# Tuning a helical minibinder against a methanogen output domain

The starting design is a 71-residue minibinder that lays two helices against a largely helical surface of its target, a methanogen output domain-containing protein from Methanosarcinales.

Target sequence: MLEHNSFDTQQNNTHSNLEHAVENGYLKPVDEVIELLREVIDVLEEINGIDATEELLYDIGKSRGKCIGKLLGTGKHPKTAIEEFIEHVKHCYSIEVIDQKDTEKKYTAKLQINECIIKKLCGGWSEPMRNLHCRNINGLFEGALSFMTKMSVTALLSADEDVCHITMVFNNNNNNNNKRNHIIH

Starting design: MRRRFRRLMRRVEDTLRELKEVLRDFMKEKKGGGGDEDKRIDYIIDILQALIQAFESVIAKLEAREEKDDR

In silico complex, binder last:
């Protein structure tokens, strides 16, 4: 009688496993969390409107990115800043540098996000949820990298069906000169 | 206008409370996991924190507007 299939073993590896925590009642099932997130987004859009909610999530991302920049430090070259940021966020995002170009006045980089954890968690990520998440991530990258480099950073997320890319431009802040009219007697 | 506002604020408060409870449970599980990495738990925590912050920002905006109208 082999009724006892191996329960080999809820090994120590499974203690931190999401499925284990859900089975033991420590965590809400992922599908229920996703439904809660959908309801939250619906409420935000009803209160605030779609466009304003996207802008809000961008601003929240930028603020959170600035906090990451404070932890990692400032005064860094864009290449170093990108590498340190990628390492810091690797728990959530698998990011690879595809291309970089350094010129006298600006630095450009193209990054690839190799997997979307939300796509892994659920098969049906709605377009509104994806758009809001992408806006939050744009803010996150801009906030962190602009703080770490003291440069003006623009990040543009291009989300294809299979792959997400981020194209970034780092500009020197030296162009923040204001000429004032001088009054001469 | 006040009845729609009170109903909306109740939805917001209830939703925010549930978000915070779920976040608390996920953070407890992450802490209890020690050095183990589960990107899905970290990602869910990140999303919950962003949405909680969004709700708090909207609530602050709505409360500021309400105080202004009471003057």
């Amino acid at each position: 009688m082999l009724e006892h299939n191996s329960f080999d073993t809820q090994q120590n590896n499974t203690h931190s496993n999401l499925e284990h925590a859900v089975e033991n009642g420590y965590l809400k099932p992922v599908d229920e969390v996703i439904e809660l997130l959908r309801e939250v987004i619906d409420v935000l859009e009803e209160i605030n409107g779609i466009d304003a909610t996207e802008e809000l999530l961008y601003d929240i991302g930028k603020s959170r990115g600035k906090c990451i920049g404070k932890l990692l430090g400032t005064g860094k070259h864009p290449k170093t800043a990108i590498e340190e940021f990628i390492e810091h966020v690797k728990h959530c995002y698998s990011i690879e540098v595809i291309d970089q170009k350094d010129t006298e006045k600006k630095y450009t980089a193209k990054l690839q996000i190799n997997e979307c954890i939300i796509k892994k968690l659920c098969g049906g990520w709605s377009e509104p949820m994806r758009n809001l998440h992408c806006r939050n991530i744009n803010g996150l990258f801009e906030g962190a990298l602009s703080f770490m480099t003291k440069m003006s950073v623009t990040a543009l997320l291009s989300a294809d069906e299979d792959v997400c890319h981020i194209t970034m431009v780092f500009n020197n802040n030296n162009n923040n000169n204001n000429k004032r009219n001088h009054i001469i007697h | 206008m006040r009845r729609r506002f009170r109903r909306l604020m109740r939805r917001v408060e209830d939703t925010l409370r549930e978000l915070k409870e779920v976040l608390r449970d996920f953070m407890k599980e992450k802490k209890g996991g020690g050095g183990d990495e589960d990107k899905r738990i970290d990602y869910i925590i990140d999303i919950l924190q962003a949405l909680i912050q969004a709700f708090e920002s909207v609530i602050a905006k709505l409360e500021a507007r309400e105080e202004k109208d009471d003057r």

Along the binder's first helix, Leu8 and Val12 meet target Ile47, Thr15 and Leu19 meet target Val40, and Phe26 rests against target Leu27 and Val33. On the second helix, Ile47, Leu51 and Phe55 cover a hydrophobic strip formed by target Leu37, Val40, Val43 and Leu44. Binder Arg11, Glu18 and Asp46 form salt bridges with target Glu46, Lys28 and Arg64, respectively.

All structures here, and all verdicts on whether a change helps binding, come from computation rather than experiment. Each round makes substitutions in the parent, the best binder so far.

## Round 1: Phe26→His + Asp38→Arg

With Phe26→His + Asp38→Arg, the design is far less likely to bind, by the model. In the parent, Phe26 touches target Leu27 and Val33, while Asp38, on the second helix, hydrogen-bonds to the backbone of target Leu18. The variant cannot be placed reliably, so its contacts are unknown. Either the more polar ring or the reversed charge could be responsible, and neither is kept.

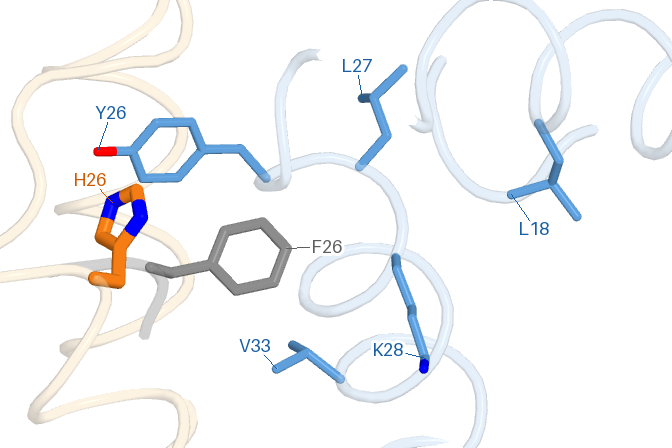
Phe26→His, with the old side chain in gray, the new one in orange, and target Leu18, Tyr26, Leu27, Lys28 and Val33 in blue. Each close-up shows one of several predicted models, with close polar atoms joined by dashes; the description keeps to bonds found in a majority of the models.

## Round 2: Glu18→Met + Phe26→Ile

Glu18→Met + Phe26→Ile, both on the first helix, give a large predicted loss, and the parent stays. Methionine cannot reproduce Glu18's salt bridge to target Lys28, and isoleucine, though hydrophobic, lacks the reach of Phe26's ring. No dependable structure emerges to show which matters more.

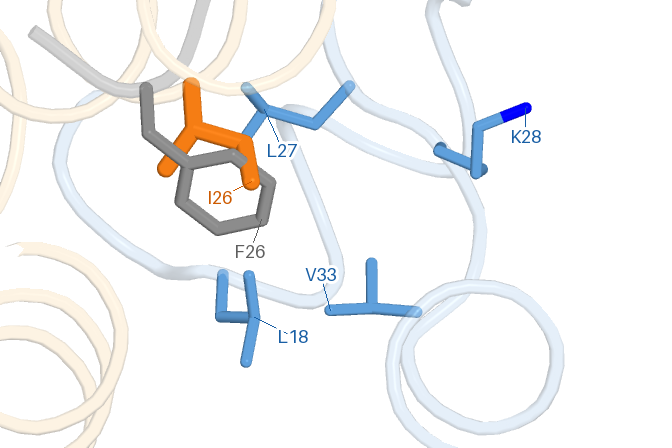
Phe26→Ile, overlaid on the parent's pose, with target Leu18, Leu27, Lys28 and Val33.

## Round 3: Thr15→Phe

Thr15→Phe brings a predicted gain. Threonine, midway along the first helix, touches only target Val40, whereas phenylalanine spans target Glu39, Val40 and Val43. The broad ring probably helps by covering more nonpolar surface on the target helix.

The binder also shifts: its Glu18 loses the salt bridge to target Lys28, while its Phe26 reaches target Pro29. This design becomes the parent.

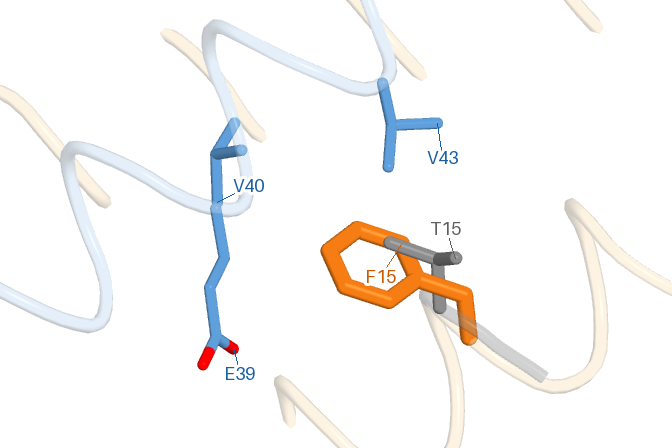
Thr15→Phe beside target Glu39, Val40 and Val43, with the old binder overlaid on the new pose.

## Round 4: Glu37→Arg + Ala50→Gly

The second-helix pair Glu37→Arg + Ala50→Gly makes binding much less likely in the model and is dropped. In the parent, Glu37 lies against target Val30 and Ala50 against target Ile60; the variant's placement is uncertain. Glycine removes the contacting methyl group and tends to loosen helices, but the charge reversal may contribute too.

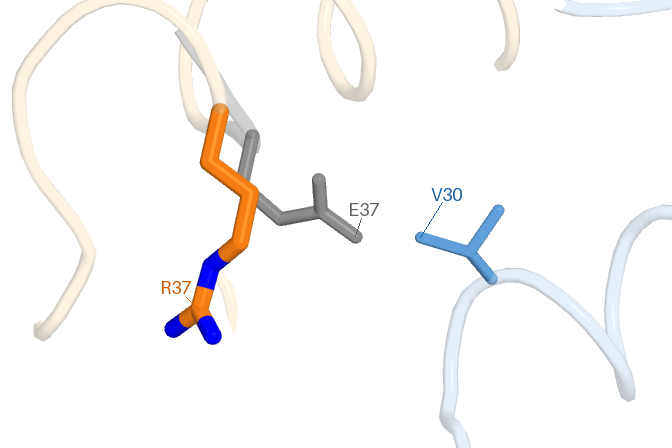
Glu37→Arg next to target Val30.

## Round 5: Tyr43→Trp + Ile45→His

With Tyr43→Trp + Ile45→His, the design is more likely to bind, by the model. The parent's Tyr43, on the second helix, sits among target Arg64, Cys92, Tyr93 and Ile117 and hydrogen-bonds to that tyrosine. Tryptophan keeps these contacts except Ile117, reaches target Ile68, Val89 and Leu140, and adds a backbone hydrogen bond with target Arg64. Binder position 45 only grazes target Val33, before and after.

Elsewhere, binder Leu23 picks up target Leu36, and binder Glu37 hydrogen-bonds to the backbone of target Val30. Better filling of a hydrophobic pocket by the larger ring is a plausible explanation, although neither substitution is tested alone. Both pass into the new parent.

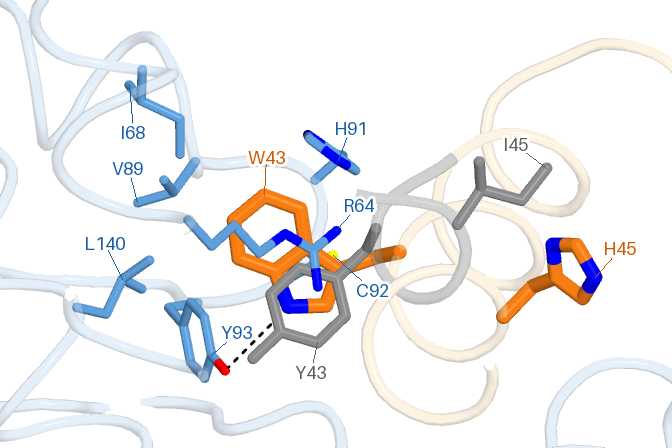
Tyr43→Trp + Ile45→His with target Arg64, Ile68, Val89, His91, Cys92, Tyr93 and Leu140.

## Round 6: Phe26→His + Ile47→Glu

Phe26→His + Ile47→Glu produce a large predicted loss and are set aside. Binder Phe26 covers target Pro29, Glu32 and Val33; histidine gives up the proline and hydrogen-bonds to the glutamate. At binder position 47, glutamate stays against target Leu37 and adds a hydrogen bond to target His133. New hydrogen bonds need not be a net benefit, since polar groups must shed water to form them.

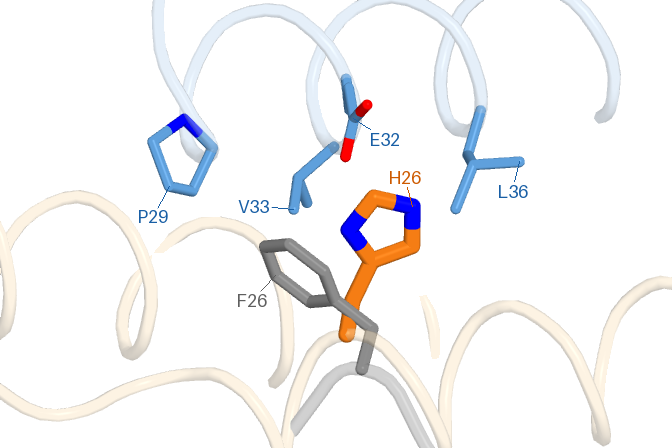
Phe26→His near target Pro29, Glu32, Val33 and Leu36, with the old binder superimposed on the new pose.

## Round 7: Arg4→Glu

Arg4→Glu leaves the design far less likely to bind, by the model, so the parent stands. Neither side chain, early in the first helix, has a lasting contact with the target. Yet the binder moves, pulling its Val12 off target Ile47 and its Phe15 off target Glu39 and Val40. Added negative charge may suit this acidic target helix poorly, but direct contacts do not explain the shift.

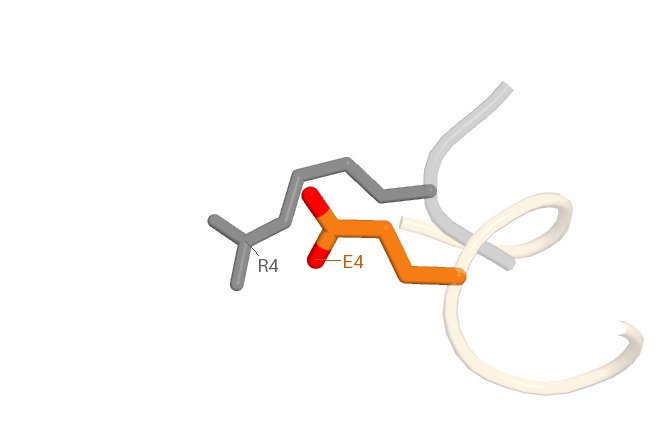
Arg4→Glu, with the old binder overlaid on the new pose and no target residue near enough to draw.

## Round 8: Ile47→Glu

On its own, Ile47→Glu leaves predicted binding about unchanged. The glutamate again keeps target Leu37 and hydrogen-bonds to target His133. Meanwhile, binder Trp43 loses its hydrogen bond to target Tyr93, and binder Asp46 its salt bridge to target Arg64, so gains and losses may cancel.

The parent keeps isoleucine. Because this variant differs from that of round 6 only at position 26, it points to Phe26→His as the damaging change in that combination.

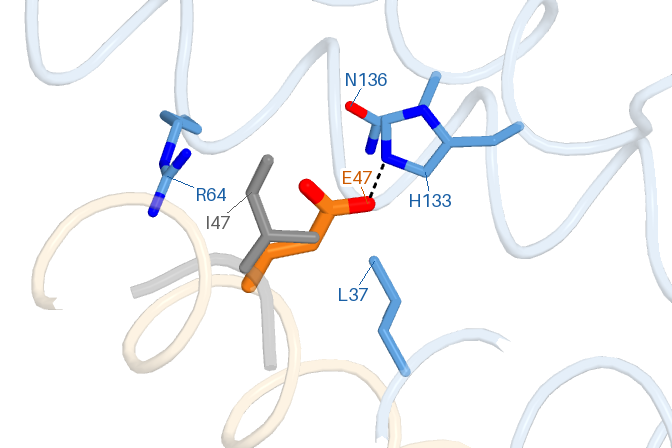
Ile47→Glu with target Leu37, Arg64, His133 and Asn136.

## Round 9: Val22→Ala + Asp25→Glu

After Val22→Ala + Asp25→Glu, the model finds binding about as likely as before. Val22 only brushes target Leu36, and alanine makes no persistent contact; position 25 has none with either acid. These first-helix sites seem to contribute little to the interface, and the parent is retained.

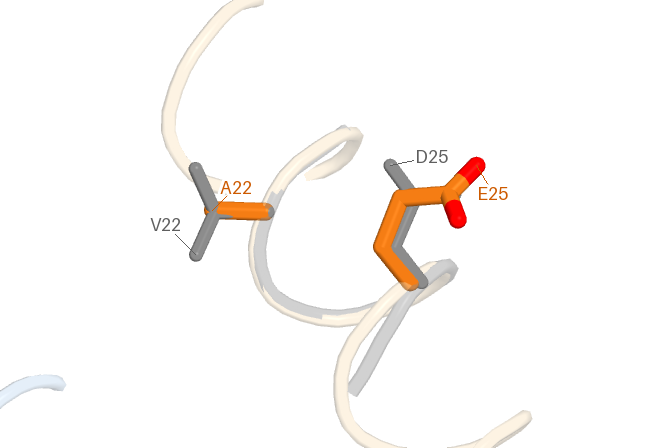
Val22→Ala + Asp25→Glu, with the old binder set onto the new pose and no target residue within drawing range.

## Round 10: Leu19→Lys + Arg40→Gln

Leu19→Lys + Arg40→Gln cause a steep predicted loss and are discarded. Binder Leu19 lies on target Leu36 and Val40, whereas lysine forms a salt bridge with target Glu32. Binder Arg40 touches target His91 and Ile117; glutamine keeps the latter and hydrogen-bonds to the backbone of the former.

The pose shifts, and binder Phe15 leaves target Val40 and Val43. A charge in the hydrophobic face may draw the first helix out of register, though the glutamine's share is unknown.

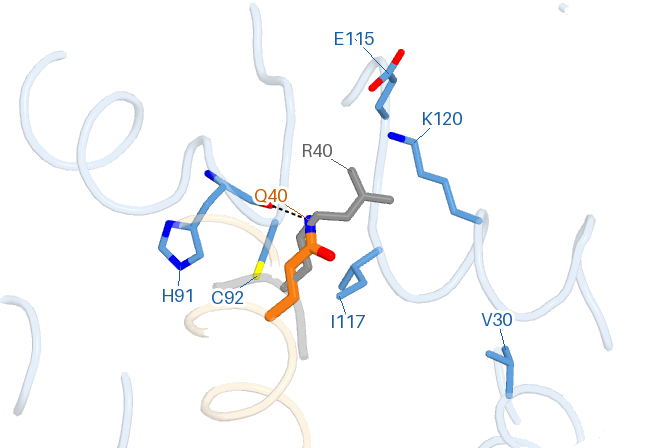
Arg40→Gln among target Val30, His91, Cys92, Glu115, Ile117 and Lys120.

## Round 11: Arg40→Gln + Leu48→Tyr

For Arg40→Gln + Leu48→Tyr, the result is a large predicted loss, and the parent is unchanged. The glutamine behaves as in round 10. Tyrosine keeps Leu48's contacts with target Leu36, Leu37 and Val40 and adds hydrogen bonds to the target backbone at Val33 and Leu37.

However, the binder shifts, and its Leu8 and Val12 lose target Ile47. The ring may be too bulky for this second-helix site, but Arg40→Gln, common to both rounds, remains a suspect.

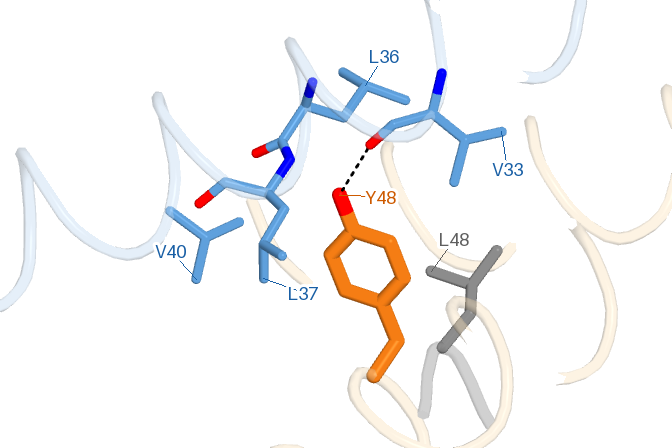
Leu48→Tyr against target Val33, Leu36, Leu37 and Val40.

## Round 12: Glu13→Arg + Lys61→Arg

Glu13→Arg + Lys61→Arg, one on each helix, make the design much less likely to bind, by the model, and are not kept. Neither original residue consistently touches the target in the parent, and the variant has no trustworthy pose. Contacts do not explain this result.

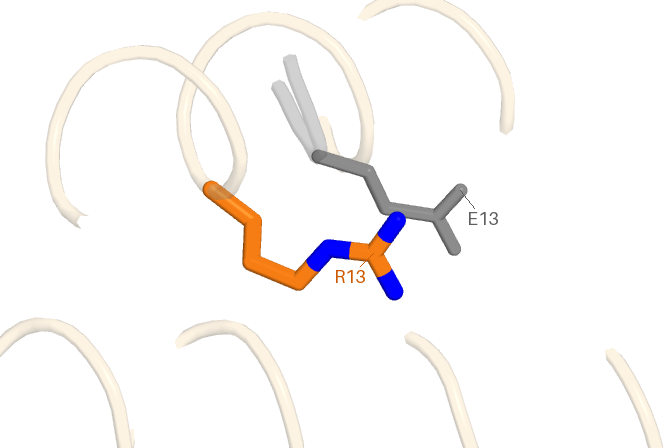
Glu13→Arg, overlaid on the parent's pose, with no target residue close enough to show.

## Round 13: Leu8→Asp + Arg11→Lys

Leu8→Asp + Arg11→Lys lead to a heavy predicted loss, so the parent remains. Its Leu8 rests on target Ile47, while its Arg11 has no stable target partner. The model cannot settle on a placement for the variant. Aspartate is a poor match for an isoleucine surface and seems the likelier cause, but the pair is not separated.

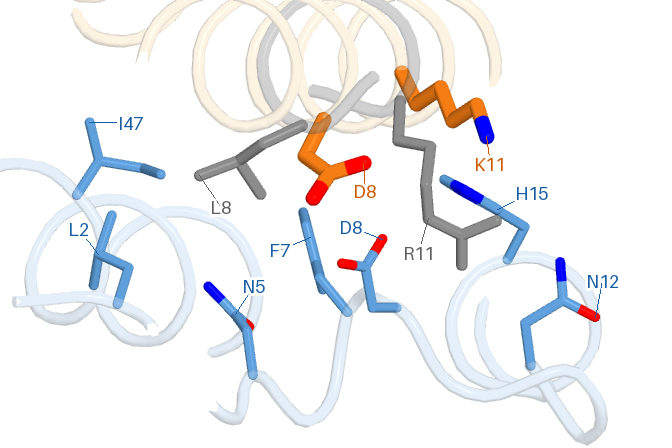
Leu8→Asp + Arg11→Lys on the parent's pose, with target residues including Phe7, Asp8, Asn12 and Ile47.

## Round 14: Phe5→Gln

By the model, Phe5→Gln makes binding far less likely, and it is rejected. Phe5, near the start of the first helix, has no regular target contact, and the variant's position is unresolved, so the interface offers no explanation. The ring might support the binder's own fold.

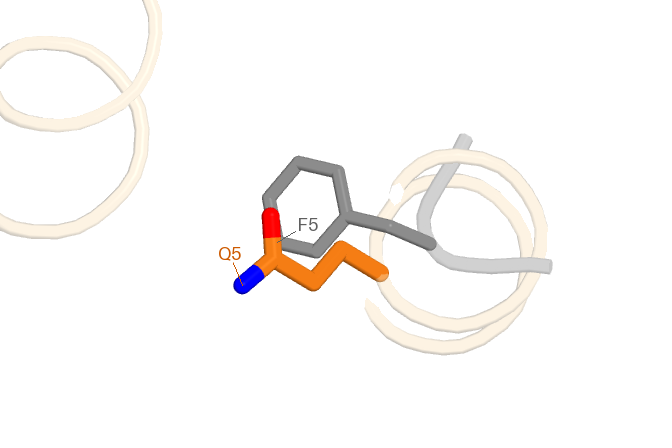
Phe5→Gln, with no target residue near enough to appear.

## Round 15: Asp14→Ala + Ile41→Ala

Asp14→Ala + Ile41→Ala give a large predicted loss and are not carried forward. Binder Asp14 does not steadily engage the target, but binder Ile41 nestles against target Pro29 and Val30. Trimming it to alanine could leave a gap, although two simultaneous changes and no reliable pose make that an inference.

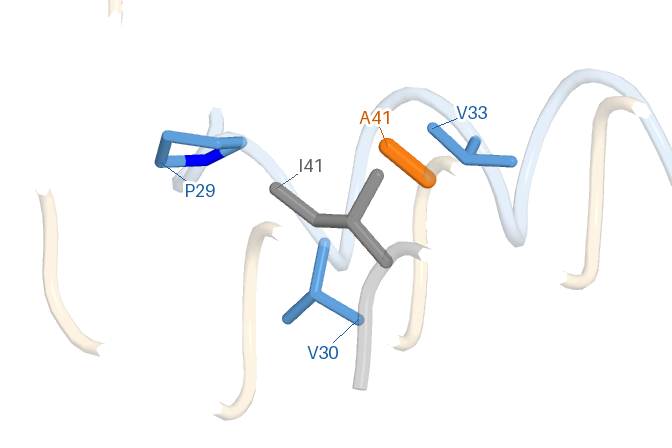
Ile41→Ala, superimposed on the parent's pose, beside target Pro29, Val30 and Val33.

## Round 16: Leu51→Ala

With Leu51→Ala, the design is far less likely to bind, by the model, and the parent holds. This second-helix leucine sits among target Val40, Ile41, Leu44, Leu57 and Ile60. The variant yields no convincing complex, probably because a methyl group cannot fill that hydrophobic hollow.

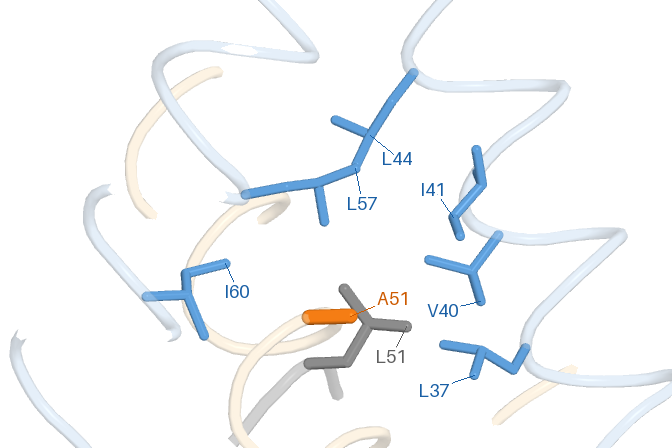
Leu51→Ala with target Leu37, Val40, Ile41, Leu44, Leu57 and Ile60.

## The resulting design and what the target wants

The best design is the one from round 5, carrying Thr15→Phe + Tyr43→Trp + Ile45→His. By the model, it is far more likely to bind than the start.

Final design: MRRRFRRLMRRVEDFLRELKEVLRDFMKEKKGGGGDEDKRIDWIHDILQALIQAFESVIAKLEAREEKDDR

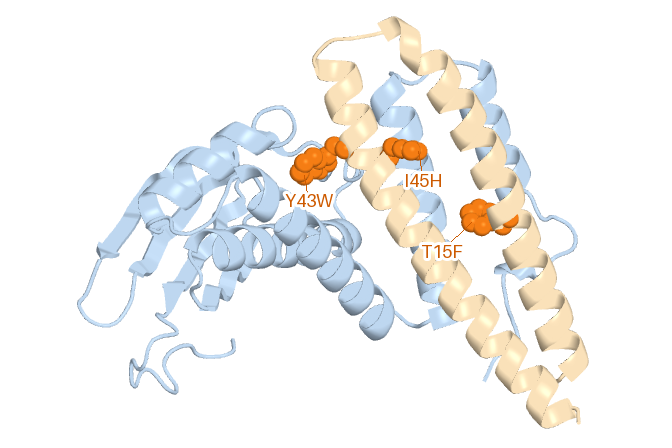
The whole final complex, with the target in pale blue, the binder in pale orange, and side chains that differ from the start as orange spheres.

The predictions favor a continuous hydrophobic face along the target helix from Pro29 to Ile47. On the binder's first helix, that means aliphatic residues at 8, 12 and 19 and phenylalanine at 15 and 26. On the second, it means Ile41, Ile44, Leu48, Leu51 and Phe55. Binder Trp43, favored together with His45, extends the interface into the pocket around target Ile68, Val89 and Leu140, while binder Asp46 pairs with target Arg64. The evidence is most direct for binder Phe15, Phe26 and Leu51; the rest comes from paired substitutions or modelled contacts alone.

The predictions generally disfavor shrinking these hydrophobic side chains or trading them for polar ones, even when a hydrogen bond or salt bridge results. Binder position 47 is an exception that tolerates glutamate, and positions 22 and 25 accept mild changes. Variants that pull the first helix off target Val40 or Ile47 fare badly. The predictions also favor keeping binder Arg4 and Phe5, which show that a residue can matter without a lasting contact with the target.